# Antibody variants against a TonB C-terminal domain-containing protein

The target was a TonB C-terminal domain-containing protein from Mucilaginibacter, possibly a single domain of it. Its site combined a helical surface with neighboring strands and loops, and the binder was an antibody Fv. All structures and effects described here were computed from a model and remain unverified by experiment.

Target sequence: MKRIIFIIALISLYSCAFAQKKDAGTKAQPKRELPAPFKGGIDTLFQFFKDNLTVSPQIIKAKATGLAMFKLTVDSKGMITSIVVYYADDYLLTQPAIDALRRTNGKWVIPSEVSSYDFIVQFSFNYKPDTSIRPAALKAILDYYQHHSPINATDQVPLNYATLLPTIIVNYE

Starting antibody: VH: QVQLQESGPGLVKPSQTLSLTCSFSGFSLSKGLEGVGWIRQPSGKGLEWLAHIYPKDYKNYNPSLKSRLTISKDTSKNQVSLKITSVTAADTAVYFCAHVGLTKSGFRYWGQGTLVTVSS VL: DIQMTQSTSSLSASVGDRVTITCRASQSINGIVNWYQQKPGKAVKLLIYYASNLQSGVPSRFSGSGSGTDYTLTISSLQQEDFATYFCQQQDSSPWTFGQGTKLEIK

Predicted structure:
């Protein structure tokens, strides 16, 4: 009984010490305070994509719907150094999203103690037809899922330190 | 090793359609994030972007020329074509095709260019 | 349209010099600026993308910087093979536009 209690206490102390151990292979850890990730704040970020993301004619024709997810790497000046496609329900969804992401160059803010930082940015594309054509729209959505071309990027890299941003909602008719 | 090569008619008469072909290797236009663009350079002048195309026919045109431009691809032949209708002397230039990536900026690899002269 | 202006059309320099070529956008842009090298009889070569990122295989003596309206290409120690025409380009908005070029000549 006393040996079991002592082992539990050591495991508890070991867990605390282990939890404080830093990963030697990671970049310098940021301070506790993370800045707002986009110049002007999160509402400016959403307004930026609303103003700068144009749904392509190819997406509209195909009634393409679903997610596109990216890792964006940014330097200490807010400049983009890398964009990686993690996942997309269709190639078509990646193209306008990447075009809009490239236009965010210079607008990002990272913690002051690091030289680069990763953001996870995802877009949800939703076909929102007029109610008067809803039966035809449901058929078009079904036809889309039978033909869509999902992508898993072959150049995915493990996340180290990253901030997951709220999903960017893209509704179109 | 990405390589691109332009081919064109050399000489075109005014009002005709100029047709250009870019043959490329080292990447594909069937899937992925790689595309082909067209840029021209009139003699002794700067460069002008014309159009580009990515997989799934995602394409963009220079708005000032859009009514005269058509870009298309043949993925089985690794070729991209550009057509310019109703040409004039102002369309006389060296025409380049170049590789462009969707996730990185810049025309990364260029062909040598082909001269097209529009003469009355 | 965003006009890209290279105020210097020709620049003379000697091997070993530090050279700076400038490019100004007609309005503030988000740093989607690329730099190219063009030599007679050779394919155009991308040097710098996203204002400051060095393209693979480009010597480290090339660097880019800038933000807003003002962008620069710097060659820290000019080499014989660097005599060429240099173009900036913006990809912030359509149409994608180029500067008029700066010809770098041996002094």
């Amino acid at each position: 009984m006393k040996r079991i209690i002592f082992i539990i206490a050591l495991i508890s102390l070991y867990s605390c010490a282990f939890a404080q151990k830093k990963d030697a292979g990671t970049k310098a850890q940021p301070k506790r305070e993370l800045p707002a990730p986009f110049k002007g704040g999160i509402d400016t970020l959403f307004q930026f994509f609303k103003d700068n993301l144009t749904v392509s004619p190819q997406i509209i024709k195909a009634k393409a719907t679903g997610l596109a997810m990216f890792k964006l790497t940014v330097d200490s000046k807010g400049m983009i150094t890398s964009i990686v496609v993690y996942y997309a329900d269709d190639y078509l969804l990646t193209q306008p999203a990447i075009d809009a992401l490239r236009r965010t160059n210079g607008k990002w803010v990272i913690p002051s103690e690091v030289s680069s930082y990763d953001f996870i940015v995802q877009f949800s594309f939703n076909y929102k037809p007029d109610t008067s054509i809803r039966p035809a729209a449901l058929k078009a959505i079904l036809d889309y899922y039978q033909h869509h071309s999902p992508i898993n990027a072959t150049d995915q890299v493990p996340l180290n330190y990253a901030t997951l941003l709220p999903t960017i909602i893209v509704n179109y008719e | 090793q990405v390589q691109l090569q332009e081919s064109g008619p050399g000489l075109v008469k005014p009002s005709q359609t100029l047709s250009l072909t870019c043959s490329f290797s080292g990447f594909s236009l069937s899937k992925g994030l790689e595309g082909v663009g067209w840029i021209r350079q009139p003699s002794g002048k700067g460069l002008e972007w014309l159009a580009h195309i990515y997989p799934k026919d995602y394409k963009n045109y220079n708005p000032s020329l859009k009514s005269r431009l058509t870009i298309s691809k043949d993925t089985s032949k690794n070729q991209v074509s550009l057509k310019i209708t109703s040409v004039t002397a102002a369309d006389t230039a060296v025409y380049f095709c170049a590789h462009v990536g969707l996730t990185k900026s810049g025309f990364r690899y260029w062909g040598q260019g082909t001269l097209v002269t529009v003469s009355s | 349209d965003i006009q890209m202006t290279q105020s210097t059309s020709s620049l003379s320099a000697s091997v070993g010099d530090r050279v700076t070529i400038t490019c100004r956008a007609s309005q503030s842009i988000n740093g989607i600026v690329n730099w190219y090298q063009q030599k007679p009889g050779k394919a155009v070569k991308l040097l710098i993308y996203y204002a400051s990122n060095l393209q693979s295989g480009v010597p480290s003596r090339f660097s880019g910087s800038g933000s807003g309206t003002d962008y620069t290409l710097t060659i820290s120690s000019l080499q014989q093979e660097d005599f060429a025409t240099y173009f900036c380009q913006q990809q912030d908005s359509s149409p994608w536009t180029f500067g008029q070029g700066t010809k770098l000549e041996i002094k």

Numbering runs sequentially along each chain, without an antibody numbering scheme. At the start, the heavy chain lay mainly against target Tyr91, Gln95 and Ile98, and the light chain against target Arg102, Arg103 and Asn105. Each mutant was compared with the incumbent, the best design up to that point.

## The helical surface under CDR-H2, CDR-H3 and CDR-L3

Heavy-chain Tyr58Asn with light-chain Ala51Gly was, as I read the prediction, a loss for binding. The CDR-H2 tyrosine had rested against target Ser56 and Gln95 and hydrogen-bonded to Asp99, while the alanine only grazed target Met79. The mutant could not be placed reliably. Losing the ring was the likelier cause, although neither mutation was tested alone.

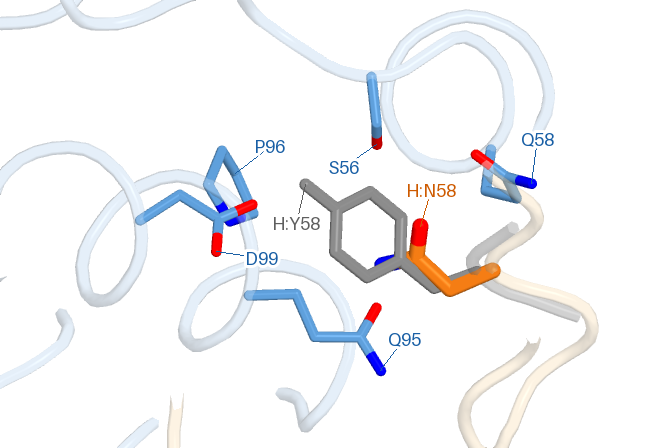
Heavy-chain Tyr58Asn laid onto the earlier pose, with the old side chain gray, the new one orange, and target residues including Ser56, Gln95 and Asp99 blue. Here and below, any dashes link polar atoms that lie close in one sampled model; only those that persist from model to model count as bonds in the text.

Heavy-chain Lys56Gln and Leu102Phe together made the antibody a worse predicted binder. The lysine had contacted target Tyr91 and Leu92, and the CDR-H3 leucine had nestled against target Gln95 and Ile98. No dependable pose emerged, so crowding by the larger phenylalanine remained only a possibility.

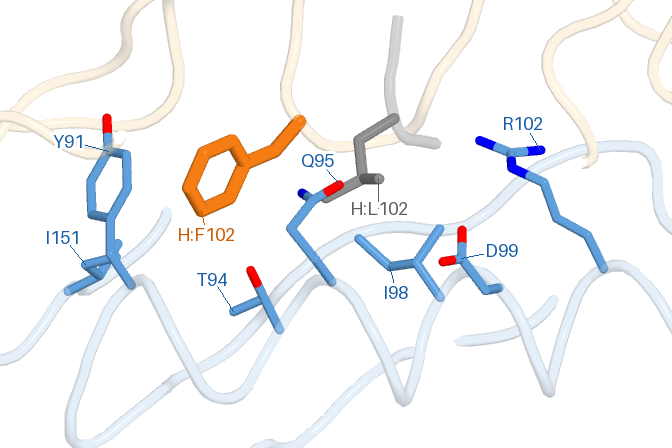
Heavy-chain Leu102Phe beside target Gln95, Ile98 and Arg102.

The antibody with light-chain Gln91Ser was expected to bind far more avidly than the incumbent. In CDR-L3, glutamine had hardly reached target Arg102, whereas serine hydrogen-bonded to it through both backbone and side chain. The small hydroxyl side chain probably let the arginine settle closer, outweighing its lost bond to the heavy-chain Leu102 backbone. This mutant became the incumbent.

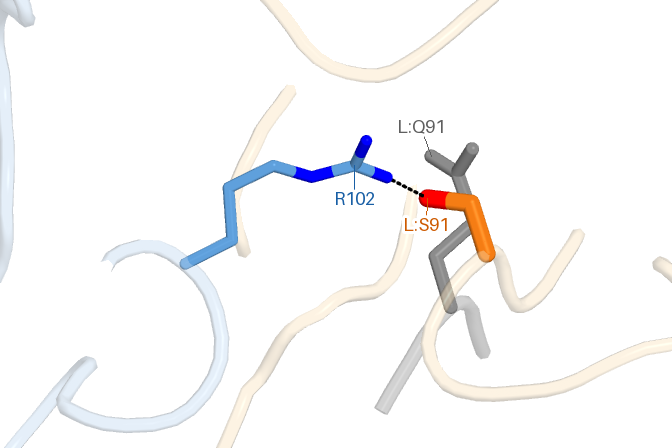
Light-chain Gln91Ser beside target Arg102.

## The flanks at target Tyr91 and Thr81

With heavy-chain Lys56Tyr and light-chain Asn53Arg, the modelled complex held together far less tightly than the incumbent's. Tyrosine kept the lysine's contact with target Tyr91. In CDR-L2, arginine stayed against target Thr81 but gave up the asparagine's hydrogen bond to the target Ile80 backbone. Other contacts came and went without clearly explaining so large a drop.

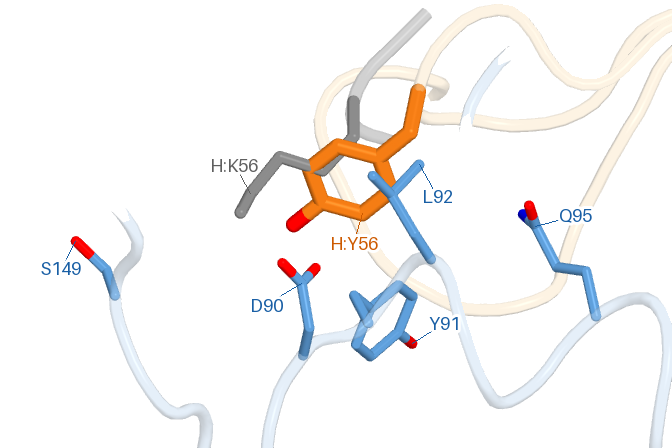
Heavy-chain Lys56Tyr beside target Asp90, Tyr91 and Leu92.

Light-chain Asn53Arg alone, set against the incumbent, came out worse in predicted binding. The bond to target Ile80 again disappeared with no salt bridge in exchange, and light-chain Ser91 lost its hydrogen bonds to target Arg102. The milder decline suggested that the tyrosine had added to the preceding mutant's cost.

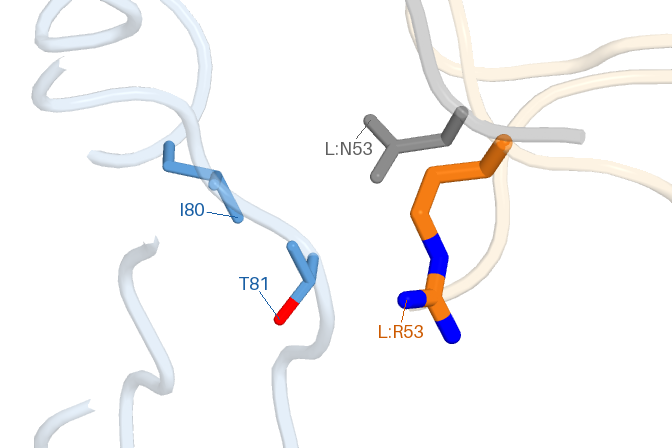
Light-chain Asn53Arg beside target Ile80 and Thr81.

## The light chain around target Arg103 and the neighboring strands

Heavy-chain Tyr58Thr with light-chain Ile32Tyr amounted to a large predicted loss for binding. In the incumbent, heavy-chain Tyr58 had lain against target Gln58, Tyr91 and Gln95, and the CDR-L1 isoleucine against target Arg102 and Arg103. The model found no convincing placement. Either removing bulk at the first position or adding it at the second could have been responsible.

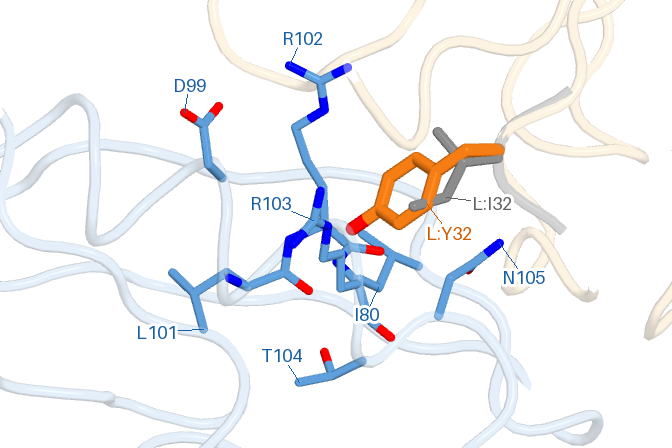
Light-chain Ile32Tyr laid onto the earlier pose, near target Arg102, Arg103 and Asn105.

Light-chain Asn53Arg and Asp92Phe made the antibody bind better in the model. Arginine now formed a salt bridge with target Asp75. Phenylalanine kept the backbone hydrogen bond to target Arg103 and replaced the aspartate's salt bridge with packing, plausibly because an aromatic face suits arginine's flat tip and aliphatic stem. Since Asn53Arg alone had fared worse, the phenylalanine made the difference in this pairing. Both mutations were carried forward.

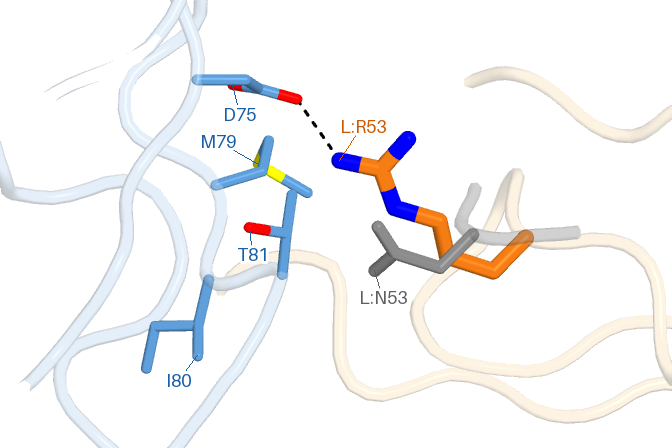
Light-chain Asn53Arg beside target Asp75, Ile80 and Thr81.

The antibody with light-chain Ile32Val and Arg53Gly was predicted to bind less avidly than the incumbent. Isoleucine had leaned on target Arg103 and Asn105, but the shorter valine merely brushed target Arg102 and Asn105. Glycine surrendered the salt bridge to target Asp75 and made no lasting contact. Both truncations probably contributed.

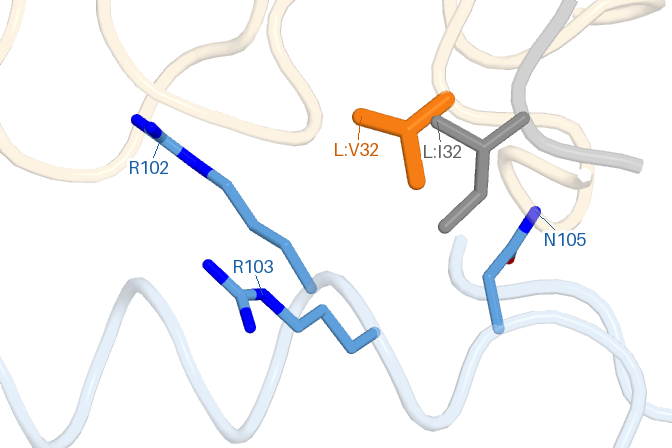
Light-chain Ile32Val beside target Arg102, Arg103 and Asn105.

## The edges at CDR-H1 and CDR-L2

The complex carrying heavy-chain Gly32Met and Asp57Leu was computed to be less tight than the incumbent's. Methionine exchanged the glycine's backbone hydrogen bond to target Tyr91 for packing against target Tyr91 and Ile151, while leucine preserved the backbone bond to target Gln58. Nearby, heavy-chain Leu33 shifted from target Ile98 to Val85, and heavy-chain Pro55 lost its bond to target Gln95. The extra hydrophobic contact apparently did not repay the rearrangement.

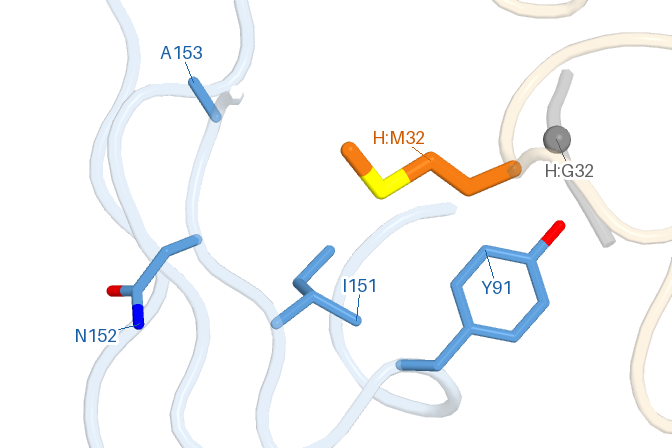
Heavy-chain Gly32Met beside target Tyr91 and Ile151.

The reversion light-chain Arg53Asn gave worse predicted binding than the incumbent. Asparagine lost the salt bridge to target Asp75 and only skimmed target Ile80 and Thr81, without recovering its earlier hydrogen bond. Arginine thus seemed useful here when the rest of the interface let it reach the aspartate.

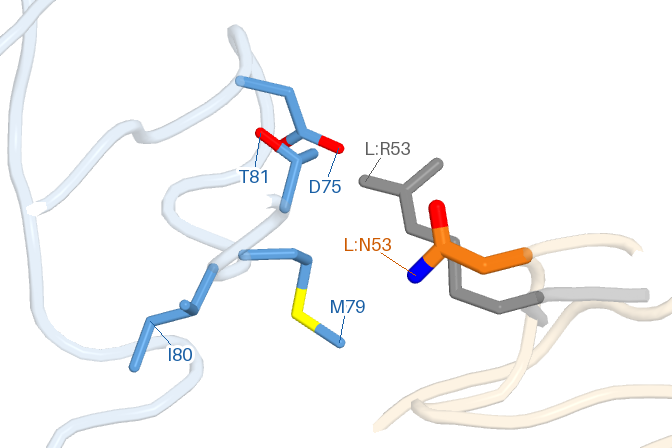
Light-chain Arg53Asn beside target Asp75, Ile80 and Thr81.

## The loops around target Ile98, Arg102 and Arg103

I read heavy-chain Lys56Tyr with light-chain Ile32Leu as a predicted gain for binding. Tyrosine retained contact with target Tyr91 but not Leu92. Leucine lay against target Arg102 and Arg103, where isoleucine had met Arg103 and Asn105, and heavy-chain Ser105 gained packing and a hydrogen bond with target Arg102. A better fit around that arginine may explain the gain, though neither mutation was isolated. Both entered the incumbent.

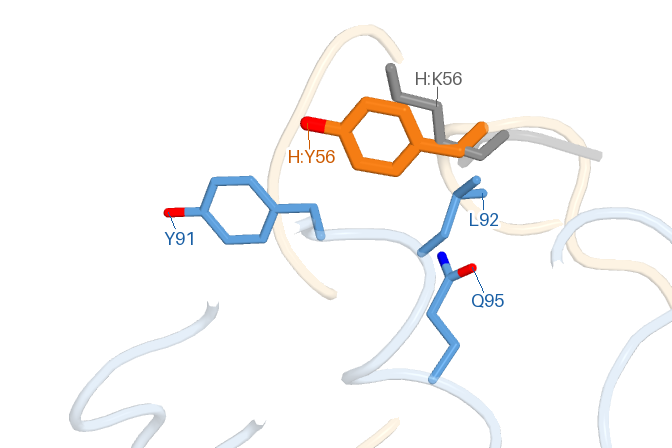
Heavy-chain Lys56Tyr beside target Tyr91, Leu92 and Gln95.

Light-chain Phe92Asp and Trp96Tyr made predicted binding far worse. Aspartate kept the backbone bond to target Arg103, but neither packed against it nor restored the old salt bridge. Light-chain position 96 was only marginally in contact with either side chain. Heavy-chain Ser105 also let go of target Arg102, and light-chain Asn30 lost its bond to target Arg103, suggesting a disturbance beyond CDR-L3.

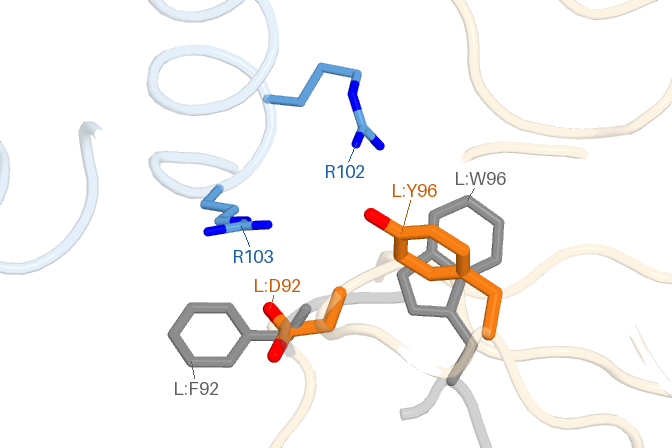
Light-chain Phe92Asp and Trp96Tyr beside target Arg102 and Arg103.

With heavy-chain Thr103Met, the antibody was expected to bind far less avidly than the incumbent. The compact CDR-H3 threonine had fitted against target Ile83 and Ile98. Methionine instead met target Pro37, Pro111, Tyr117 and Phe119 in a different pose, which suggested that the original niche could not house a long side chain.

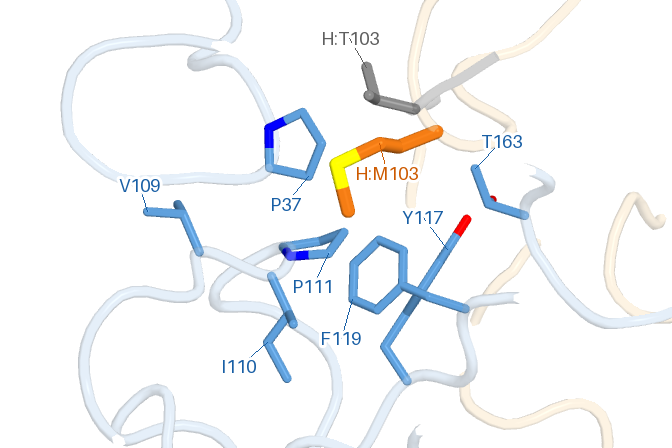
Heavy-chain Thr103Met, with the old binder laid onto the new pose, near target Pro37, Pro111, Tyr117 and Phe119.

The light-chain Leu32Tyr complex was predicted to be far less tight than the incumbent's. Leucine had fitted alongside target Arg102 and Arg103, whereas the tyrosine mutant had no trustworthy pose. The rigid ring was probably too large, consistent with the earlier mutant carrying tyrosine here.

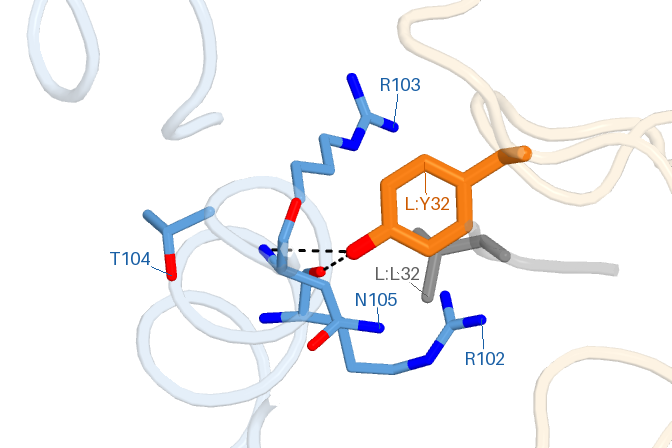
Light-chain Leu32Tyr beside target Arg102, Arg103 and Asn105.

## CDR-H1 and CDR-H2 along the helical surface

Heavy-chain Leu33Arg with Asp57Leu, compared with the incumbent, was far worse in computed binding. The original leucine had touched target Ile98, and the aspartate's backbone had bonded to target Gln58. No reliable pose remained. Because Asp57Leu had previously preserved that bond, suspicion fell mainly on placing a charged arginine against a hydrophobic patch.

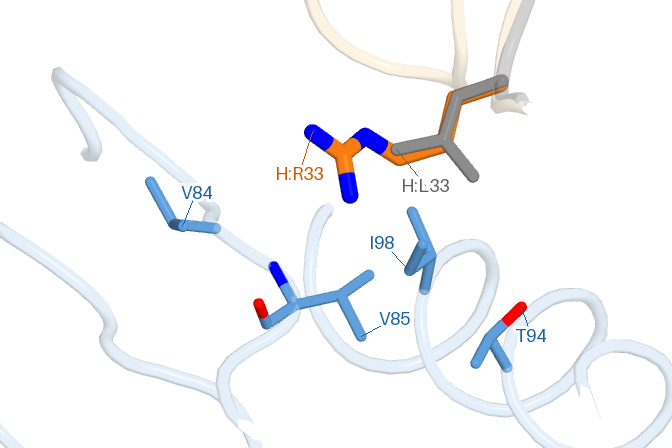
Heavy-chain Leu33Arg laid onto the earlier pose, near target Val85 and Ile98.

Heavy-chain Tyr56Arg with light-chain Phe92Glu was, in my reading, a large loss for predicted binding. Arginine contacted target Tyr91 and Leu92 and added a salt bridge to target Asp90. Glutamate kept only the backbone bond to target Arg103, and heavy-chain Ser105 no longer packed against target Arg102. Losing the phenylalanine ring may have outweighed the new charge pair, but the mutations were not separated.

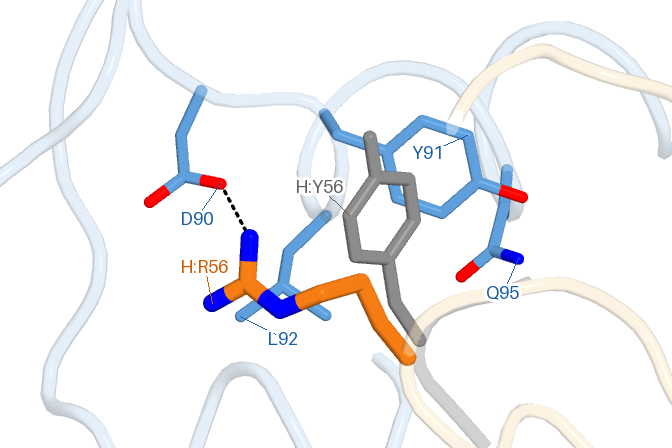
Heavy-chain Tyr56Arg beside target Asp90, Tyr91 and Leu92.

## The interface as a whole

The best design carried heavy-chain Lys56Tyr and light-chain Ile32Leu, Asn53Arg, Gln91Ser and Asp92Phe. It was predicted to bind far better than the start, with a confidently modelled interface.

Final antibody: VH: QVQLQESGPGLVKPSQTLSLTCSFSGFSLSKGLEGVGWIRQPSGKGLEWLAHIYPYDYKNYNPSLKSRLTISKDTSKNQVSLKITSVTAADTAVYFCAHVGLTKSGFRYWGQGTLVTVSS VL: DIQMTQSTSSLSASVGDRVTITCRASQSINGLVNWYQQKPGKAVKLLIYYASRLQSGVPSRFSGSGSGTDYTLTISSLQQEDFATYFCQQSFSSPWTFGQGTKLEIK

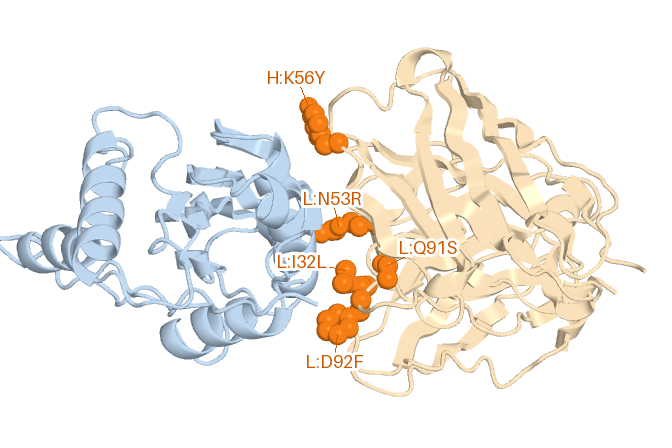
The whole final complex, with the target pale blue, the binder pale orange and side chains that differ from the start as orange spheres.

The predictions favored surrounding target Arg102 and Arg103 with well-fitted neutral side chains: a small serine at light-chain 91, a leucine at light-chain 32 and an aromatic ring at light-chain 92, supported by heavy-chain Ser105. Arginine at light-chain 53 was favored only alongside light-chain Phe92, where it reached target Asp75.

On the heavy chain, the favored designs kept Leu33, Leu102 and the compact Thr103 around target Ile98, and heavy-chain Tyr58 near target Gln95 and Asp99. Heavy-chain Tyr56 sat against target Tyr91, but its own value remained uncertain.

The predictions disfavored tyrosine at light-chain 32 and methionine at heavy-chain 103. With less certainty, since the evidence came from paired mutations, they also argued against shrinking heavy-chain Tyr58, enlarging heavy-chain Leu102, charging heavy-chain 33, or placing an acid at light-chain 92, despite the positive charge of the target arginine next to it.